The binder, a nanobody, covered a largely helical patch on a DUF982 domain-containing protein from the Rhizobium/Agrobacterium group. One helix offered a run of hydrophobic side chains ending in an asparagine and a glutamate, flanked by strand residues and part of another helix. All structures described here were computed, and every change in binding was a prediction drawn from the modelled interface rather than a measurement.

The target sequence was: MATGDWEKPVIIALPGFAHREVAGPFEALALLNEGWPTMAGAPFIKAKVACRAALEDRITPEQARRDFERAAREASRFQR

The starting nanobody sequence was: QVQLQESGGGLVQAGGSLRLSCAASERIFSRYSMGWFRQGPGKEREFAAAITPVLQITYYADSVKGRFTISRDNDKNTVYLQMNSLKPDDTAVYYCAARSPLRYTPDFRPENFDYWGQGTQVTVSS

Co-folded model of the target and the binder:
Amino acid sequence: MATGDWEKPVIIALPGFAHREVAGPFEALALLNEGWPTMAGAPFIKAKVACRAALEDRITPEQARRDFERAAREASRFQR
Amino acid sequence: QVQLQESGGGLVQAGGSLRLSCAASERIFSRYSMGWFRQGPGKEREFAAAITPVLQITYYADSVKGRFTISRDNDKNTVYLQMNSLKPDDTAVYYCAARSPLRYTPDFRPENFDYWGQGTQVTVSS
């Protein structure tokens, strides 16, 4: 298991993305940067902050996982 | 330890084409945005092109848009810059560079790139 990866990946199925397994905060942060469907919501911002903090060892990877899941759920409700 | 290695530079006539290559370690290639910067004589290093690691979204400087194409070969952990319709103004040292998601900004500033190759010279003669 790579440093900082989650025990269980987060599975996302968002508009514009194929189904993806996101293994941890590093991949999650890259994806949040690359064209996340909504860039203004509190869950999106919190997920970016949390994934960064986990990579900097300020919070646990699992705390970031929860925030990323919230961002993914919120994004799945947004249609463009 | 060498993390990024450019190749493919050389001398070419105006209107010609050249393909640059950048071999990267798997760890960098799979996780970092990869890009090309260039530095012409007496000029500051400037952004040319970039490609993102997960969705493979491409970005180009206006000065090269439509003439240059960045691409990836995942089997070889290599990024390419196909340069077509070359002009004398394209003469520069071309650098491969890599940016962590932790260093993300909407623009491509050299100071946000953690890894740099040694550079390869491209010279376009008239």
């Amino acid at each position: 298991m790579a440093t900082g990866d989650w025990e269980k990946p987060v599975i996302i199925a968002l508009p514009g993305f194929a189904h993806r397994e996101v293994a941890g905060p590093f991949e999650a942060l890259a994806l949040l940067n690359e064209g996340w469907p909504t860039m203004a919501g509190a869950p999106f911002i919190k997920a970016k902050v949390a994934c960064r903090a986990a990579l900097e060892d300020r919070i646990t990877p699992e705390q970031a996982r929860r925030d990323f899941e919230r961002a993914a759920r919120e994004a799945s409700r947004f249609q463009r | 330890q060498v993390q990024l290695q450019e190749s493919g530079g050389g001398l070419v006539q105006a209107g010609g084409s050249l393909r640059l290559s950048c071999a990267a370690s798997e760890r960098i290639f799979s996780r970092y945005s990869m890009g090309w910067f260039r530095q012409g004589p007496g000029k500051e290093r400037e952004f040319a092109a970039a490609i993102t690691p997960v969705l493979q979204i491409t970005y180009y400087a206006d000065s090269v848009k439509g003439r240059f194409t960045i691409s990836r070969d995942n089997d070889k952990n290599t990024v390419y810059l196909q340069m077509n319709s070359l002009k004398p103004d394209d003469t520069a040292v071309y650098y491969c560079a890599a940016r962590s998601p932790l260093r993300y900004t909407p623009d491509f500033r050299p100071e946000n790139f953690d890894y740099w190759g040694q550079g390869t010279q491209v010279t376009v003669s008239s």

Residues were numbered sequentially along each chain, not by an antibody scheme. In the starting model, CDR1 rested R31 and Y32 on target F26. CDR2 gathered T52, P53, V54, L55 and I57 around target E34. In CDR3, P101 lay over target F26, L29 and A30, L102 reached target L29, R52 and L55, and Y104 met target N33. Each mutant was built on and compared with the template, meaning the best design up to that point.

Following P53S/V54L/P101D/L102E, the nanobody was predicted to bind far more weakly than the starting template. Binder P101 and L102 had covered mostly nonpolar surface around target L29, where carboxylates would probably shed water with little compensation. The mutant could not be placed reliably, however, and the CDR2 mutations beside target E34 may have shared the blame.

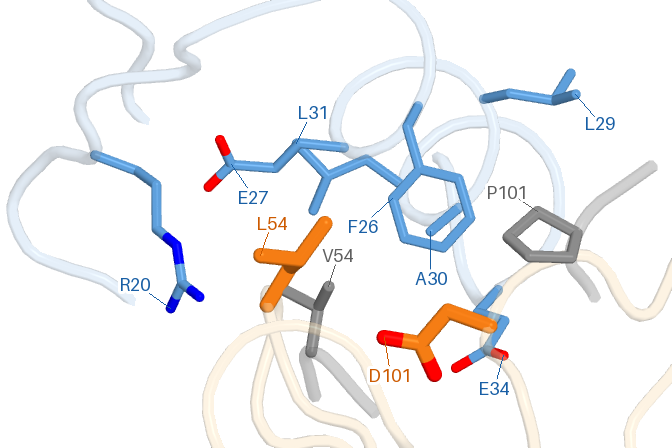
V54L and P101D near target F26, L29, L31 and E34, with old side chains in gray, new ones in orange and target residues in blue. Dashes in these pictures mark polar contacts in a single prediction; only those that persist from model to model count as bonds in the text.

The R31N/Y32W/V54I/Y104L mutant was expected to associate less readily than the template. It altered the CDR1 residues on target F26, the valine on target L31 and the aromatic ring on target N33. Its position on the target was uncertain, so the loss could not be traced to any one site.

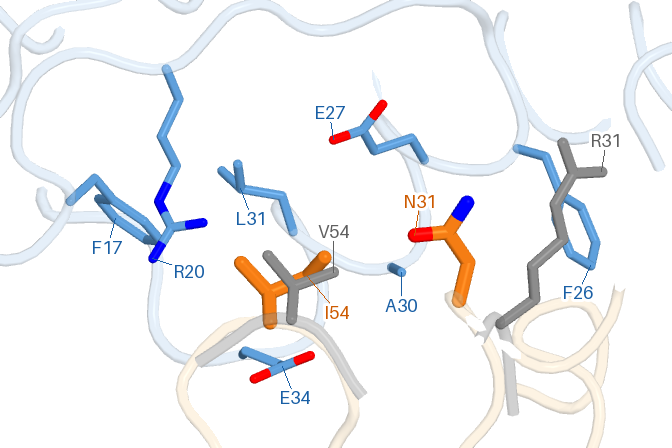
V54I and R31N with target R20, F26, L31 and E34.

L102Y gave a large loss in predicted affinity. The leucine had fitted against target L29, R52 and L55 while its backbone hydrogen-bonded to R52. No dependable arrangement emerged for tyrosine, whose rigid, hydroxyl-tipped ring may have been hard to accommodate in this template.

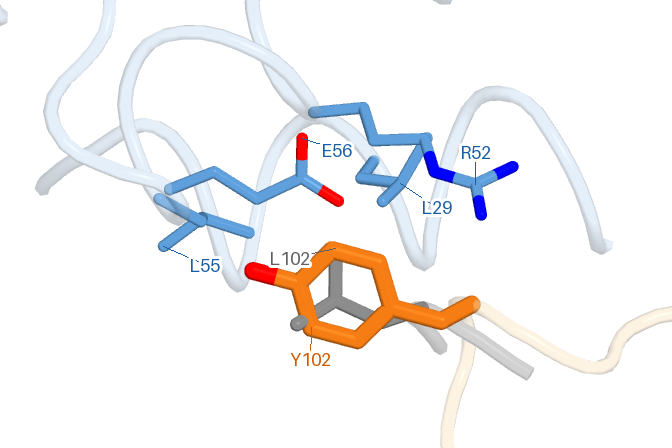
L102Y with target L29, R52, L55 and E56.

The computed outcome for T52A/P53F/L55D/S100G was a large loss, with no well-defined complex. The mutations removed the threonine hydroxyl available to target E34 and replaced a leucine lying on target F17, L31 and E34 with aspartate. An acid would be poorly suited to those nonpolar and acidic neighbours, although its effect was not isolated.

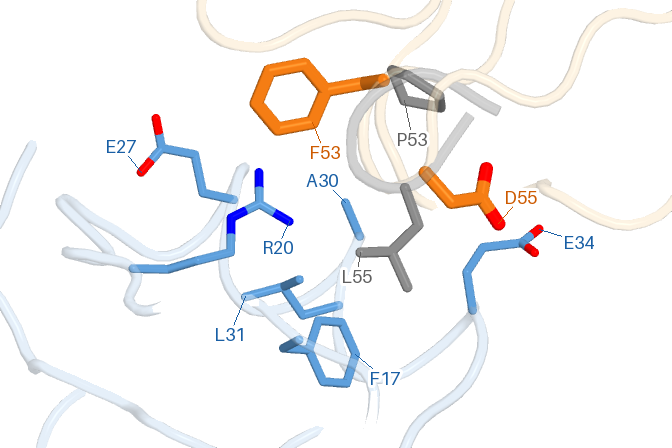
L55D and P53F with target F17, A30, L31 and E34.

With V54L alone, the nanobody was predicted to bind about as strongly as before. Leucine kept the packing on target L31 and E34 and the backbone hydrogen bond to E34, while packing on target R20 gave way to a backbone hydrogen bond. The site apparently accepted a larger aliphatic group without rewarding it, and the template was retained.

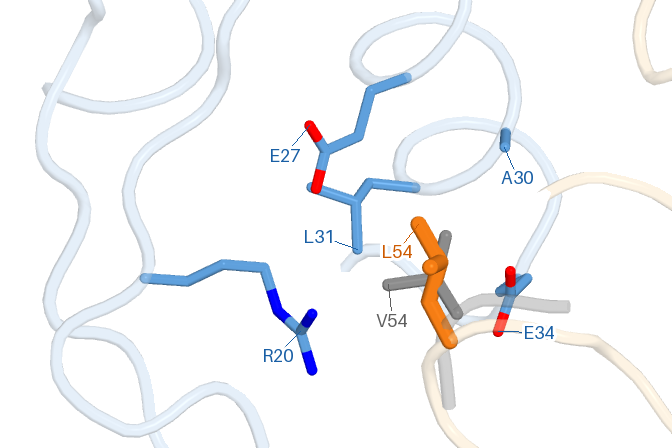
V54L with target R20, L31 and E34.

The R31S/T52A/S100T/P101V mutant associated less readily in the prediction. Binder S31 still lay on target F26, and V101 covered the same residues as proline but lacked its backbone hydrogen bond to target N33. Target E34 lost its hydrogen bond from binder T52 and its contacts with V54, and binder Y32 left target F26. A new hydrogen bond from binder Y59 to target E34 seemingly did not compensate.

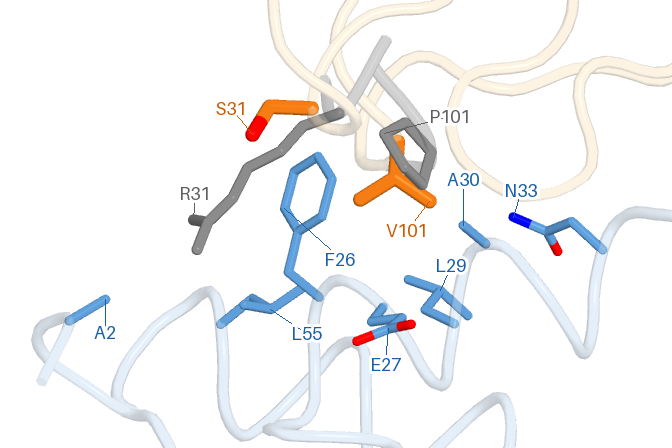
P101V and R31S with target F26, L29, A30 and N33.

P53V/Y104W left predicted affinity about level and was not carried forward. Binder V53 made a backbone hydrogen bond to target E34, where proline had only packed, and W104 leaned on target N33 as tyrosine had. Binder I57 meanwhile lost contact with E34, so small gains and losses may have cancelled.

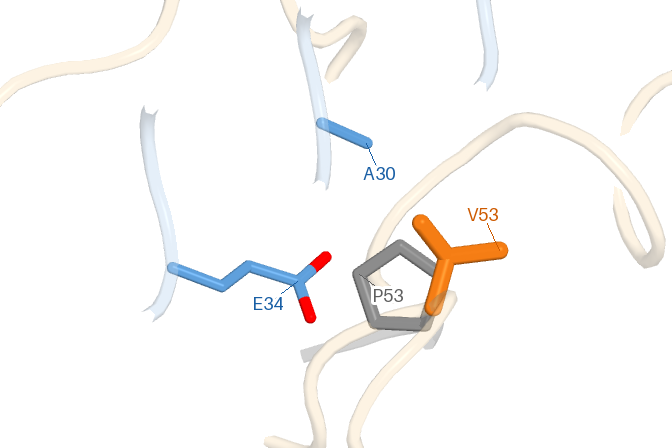
P53V with target A30 and E34.

For Y32K, the modelled result was a large loss. The tyrosine had packed against target F26, and a flexible, charged lysine would be a poor substitute beside that ring. Because the mutant had no trustworthy placement, an effect on the nanobody's own loop structure was also possible.

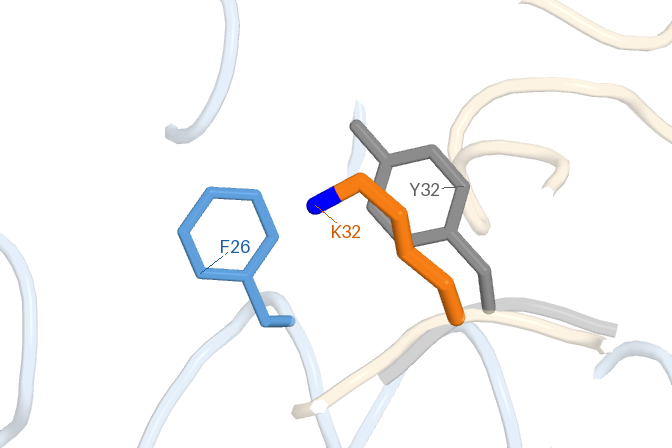
Y32K with target F26.

After V54D, binding was predicted to be weaker, and the bound geometry was unresolved. Valine had touched target R20, L31 and E34. Aspartate could in principle have paired with the arginine, but the tolerance of leucine here suggested that the nonpolar L31 and acidic E34 mattered more.

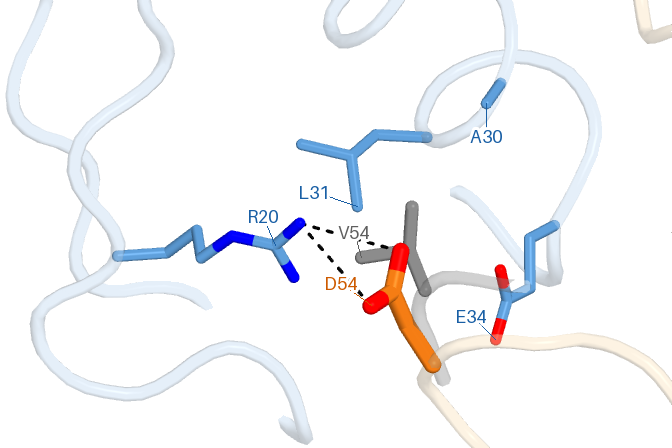
V54D with target R20, A30, L31 and E34.

The L102P mutant was expected to associate far less readily, and no credible complex was obtained. Proline lacks an amide hydrogen and restricts the backbone, so it may have disrupted the main-chain hydrogen bond to target R52, besides shortening the reach toward target L29 and L55.

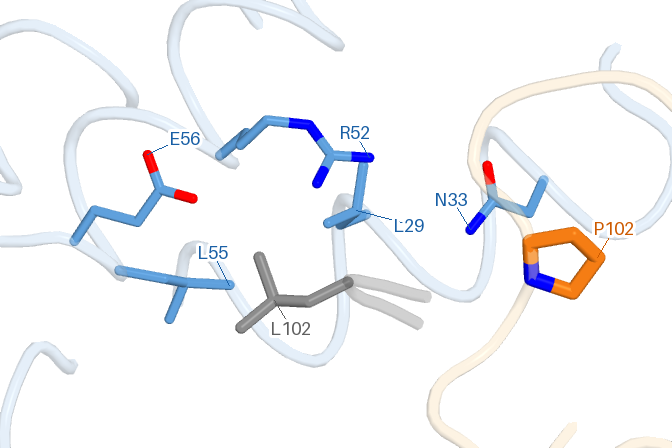
L102P, laid onto the template's pose, with target L29, R52 and L55.

S100Y produced a steep fall in predicted affinity. The serine had only grazed target F26, so lost contacts did not explain the result, and the tyrosine could not be located with confidence. A bulky ring may have displaced the adjoining binder residues P101 and L102.

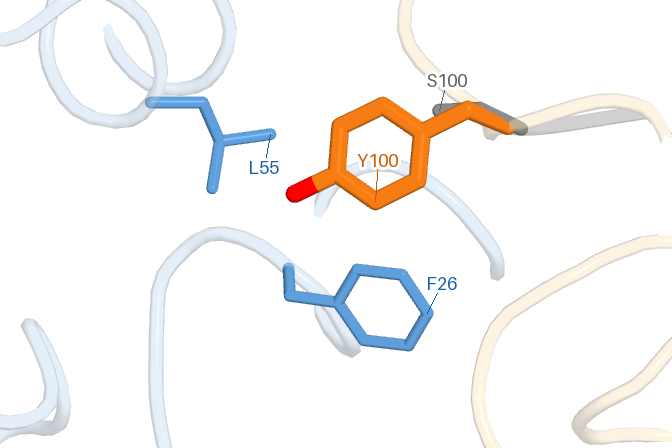
S100Y with target F26 and L55.

Relative to the template, the computed outcome for V54A/L55P was a large loss. Between them, the original residues had covered target F17, R20 and L31, and both had made backbone hydrogen bonds to target E34. Smaller side chains and a proline-constrained turn plausibly undermined both kinds of contact, though the model was too uncertain to show this.

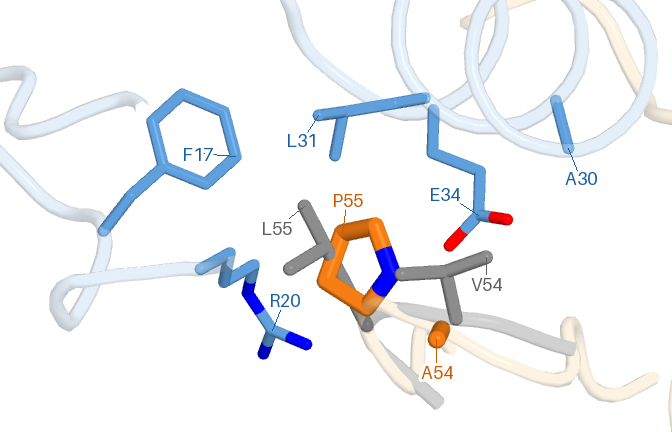
V54A and L55P, laid onto the template's pose, with target F17, R20, L31 and E34.

Following P101V alone, the nanobody was predicted to bind more strongly, and this mutant became the template. Valine preserved the packing on target F26, L29 and A30 and the backbone hydrogen bond to N33. The differences lay elsewhere: binder V54 left target E34 for F26, E27 and A30, and binder Y32 came off F26. The gain may therefore have reflected a resettling of the loops on the helix. The same mutation had earlier been part of an unfavourable combination, which illustrated how companions can hide a useful change.

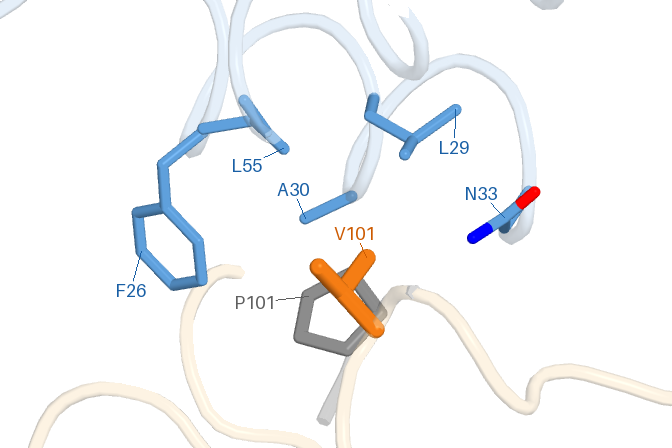
P101V with target F26, L29, A30 and N33.

The P53V/L55R/R99L/Y104F mutant was modelled as associating more readily, and it replaced the template. Binder R55 kept the leucine's packing on target F17, L31 and E34 and added hydrogen bonds to the backbone of target G16, E34 and G35. Arginine seemed suited to this site because its aliphatic stem can pack while its tip reaches carbonyl oxygens, despite the like charge of target R20 nearby. Binder V53 settled on target F26 as V54 left it and regained its backbone bond to E34. Binder F104 stayed on target N33 without the hydrogen bond that tyrosine had made in the preceding template, and L99 had no persistent target contact. No single mutation could be credited.

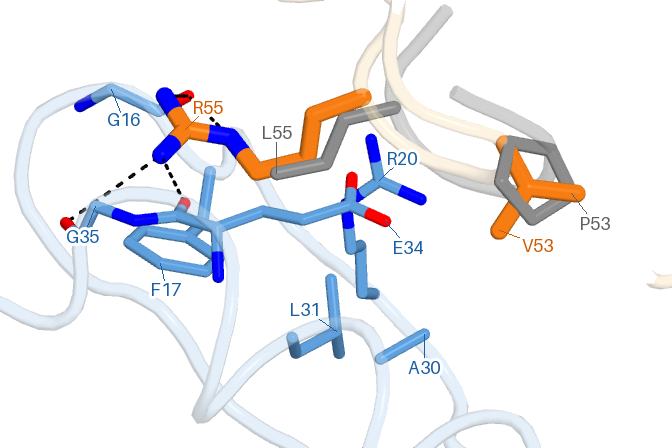
L55R and P53V with target G16, F17, R20, L31, E34 and G35.

R55L/Q56R/V101I/T105N lowered predicted affinity. Restoring leucine kept the packing at binder position 55 but removed the arginine's hydrogen bonds to the target backbone. Binder I101 reproduced the valine's contacts, R56 only brushed target E34, and N105 made no lasting contact. The missing hydrogen bonds were thus the likeliest cause, although the other mutations could not be excluded.

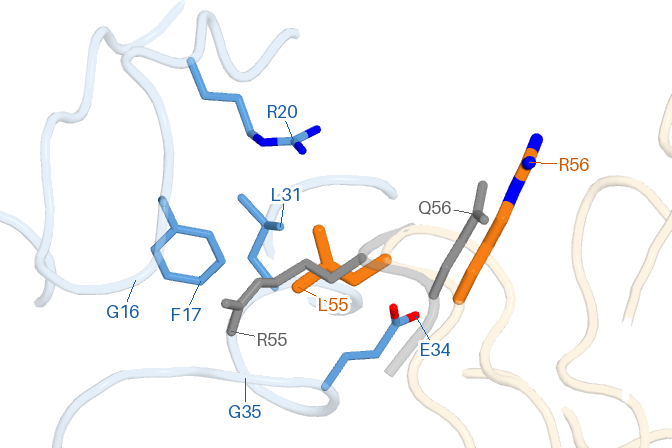
R55L and Q56R with target G16, F17, E34 and G35.

The predicted outcome for Q56H/L102F was a gain, and both mutations entered the template. Binder L102 had by then been lying on target R52, L55 and E56; phenylalanine exchanged E56 for the nonpolar L29 and kept the backbone hydrogen bond to R52. Binder H56, like glutamine, scarcely met target E34. Better hydrophobic coverage was a plausible but unproven explanation. The contrast with L102Y could have arisen from the hydroxyl or from the different background.

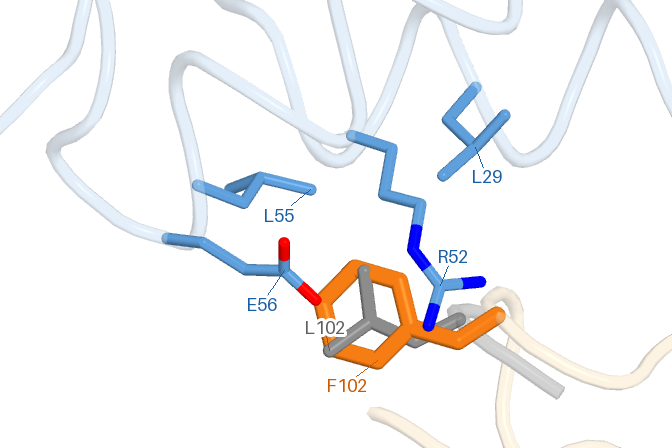
L102F with target L29, R52, L55 and E56.

With F104L, the nanobody was predicted to bind far more weakly, and it no longer adopted a reliable pose. Tyrosine, tryptophan and phenylalanine had all packed on target N33, whereas both mutants carrying leucine here had fared poorly. A flat aromatic face appeared to be needed, either against the asparagine or to support CDR3.

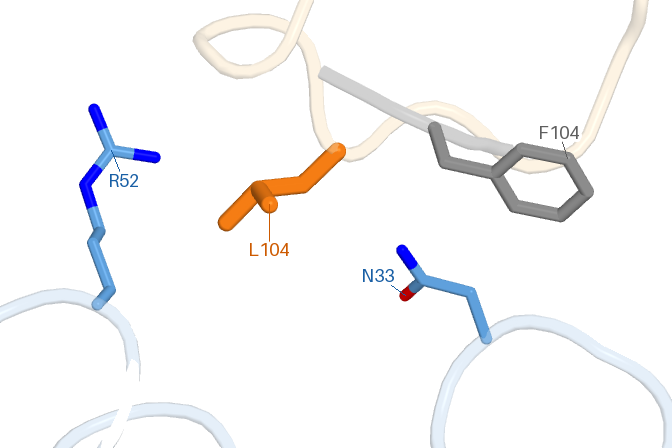
F104L, laid onto the template's pose, with target N33 and R52.

The F102Q mutant was expected to associate about as readily as the template, which was kept. Glutamine gave up target L29 but retained the packing on target R52 and L55 and the backbone hydrogen bond to R52. Neither the ring nor its L29 contact therefore seemed essential, which weakened the hydrophobic explanation for Q56H/L102F.

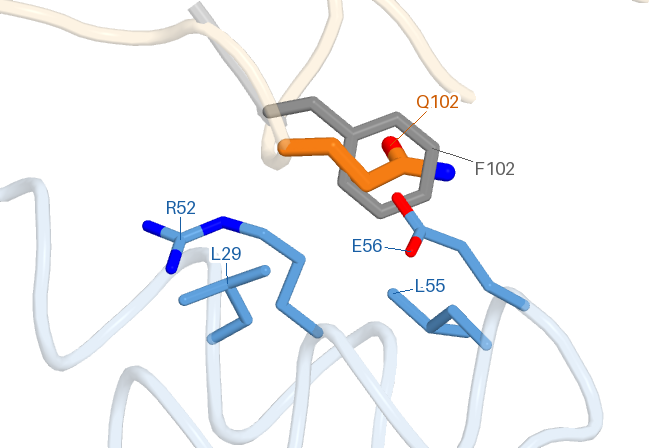
F102Q with target L29, R52, L55 and E56.

S30P/R31G/T52A/V101I brought a large loss in predicted affinity and left the complex poorly defined. It removed the binder R31 side chain from target F26 and the T52 hydroxyl from target E34, while adjacent proline and glycine residues may have reshaped CDR1. Every mutant containing T52A had lost ground, as had both containing V101I, but neither mutation was examined alone.

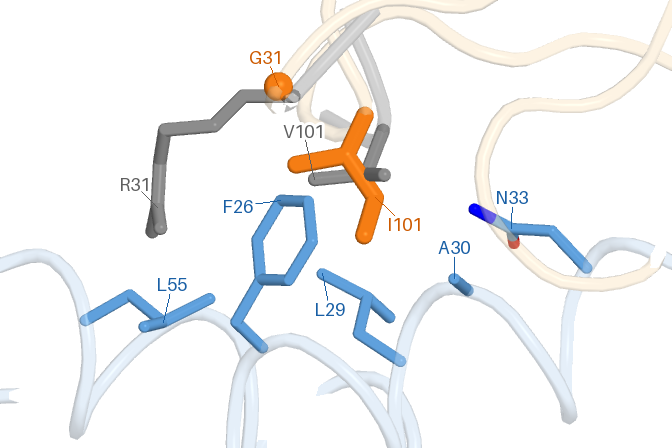
V101I and R31G with target F26, L29, A30 and N33.

The best design overall was P53V/L55R/Q56H/R99L/P101V/L102F/Y104F, which had a confidently modelled interface and was predicted to bind far better than the starting nanobody.

Its sequence was: QVQLQESGGGLVQAGGSLRLSCAASERIFSRYSMGWFRQGPGKEREFAAAITVVRHITYYADSVKGRFTISRDNDKNTVYLQMNSLKPDDTAVYYCAALSVFRFTPDFRPENFDYWGQGTQVTVSS

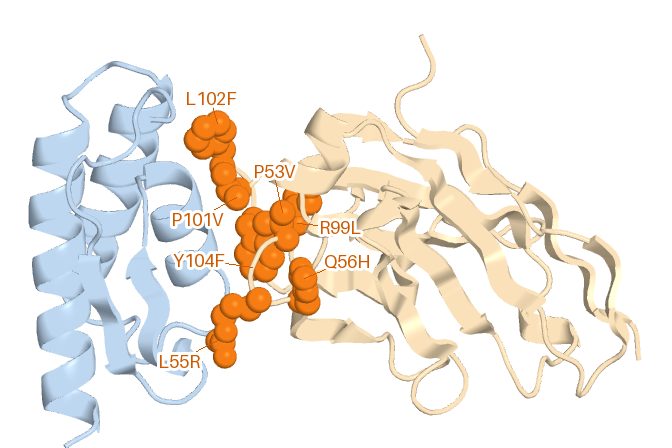
The whole final complex, with the target in pale blue, the binder in pale orange and side chains that differ from the start as orange spheres.

Taken together, the predictions favoured a binder that covered the nonpolar helix surface at target F26, L29, A30 and L31 with compact aliphatic residues, here valines at binder positions 53, 54 and 101, while R31 remained on F26. Around target E34 they favoured hydrogen bonding from binder T52 and the CDR2 backbone, with I57 packed alongside. Binder position 55 appeared best served by arginine, which could both lie on target F17 and L31 and reach the target backbone. Position 104 called for an aromatic ring against target N33. Position 102 accepted leucine, phenylalanine or glutamine, each of which packed on target R52 and L55 and preserved the backbone hydrogen bond to R52.

In the backgrounds examined, the predictions disfavoured lysine at binder position 32, aspartate at 54, tyrosine at 100, proline or tyrosine at 102, and leucine at 104. On the weaker evidence of combined mutations, they also argued against removing the T52 hydroxyl, placing proline at 55, or introducing acidic side chains at 55, 101 or 102.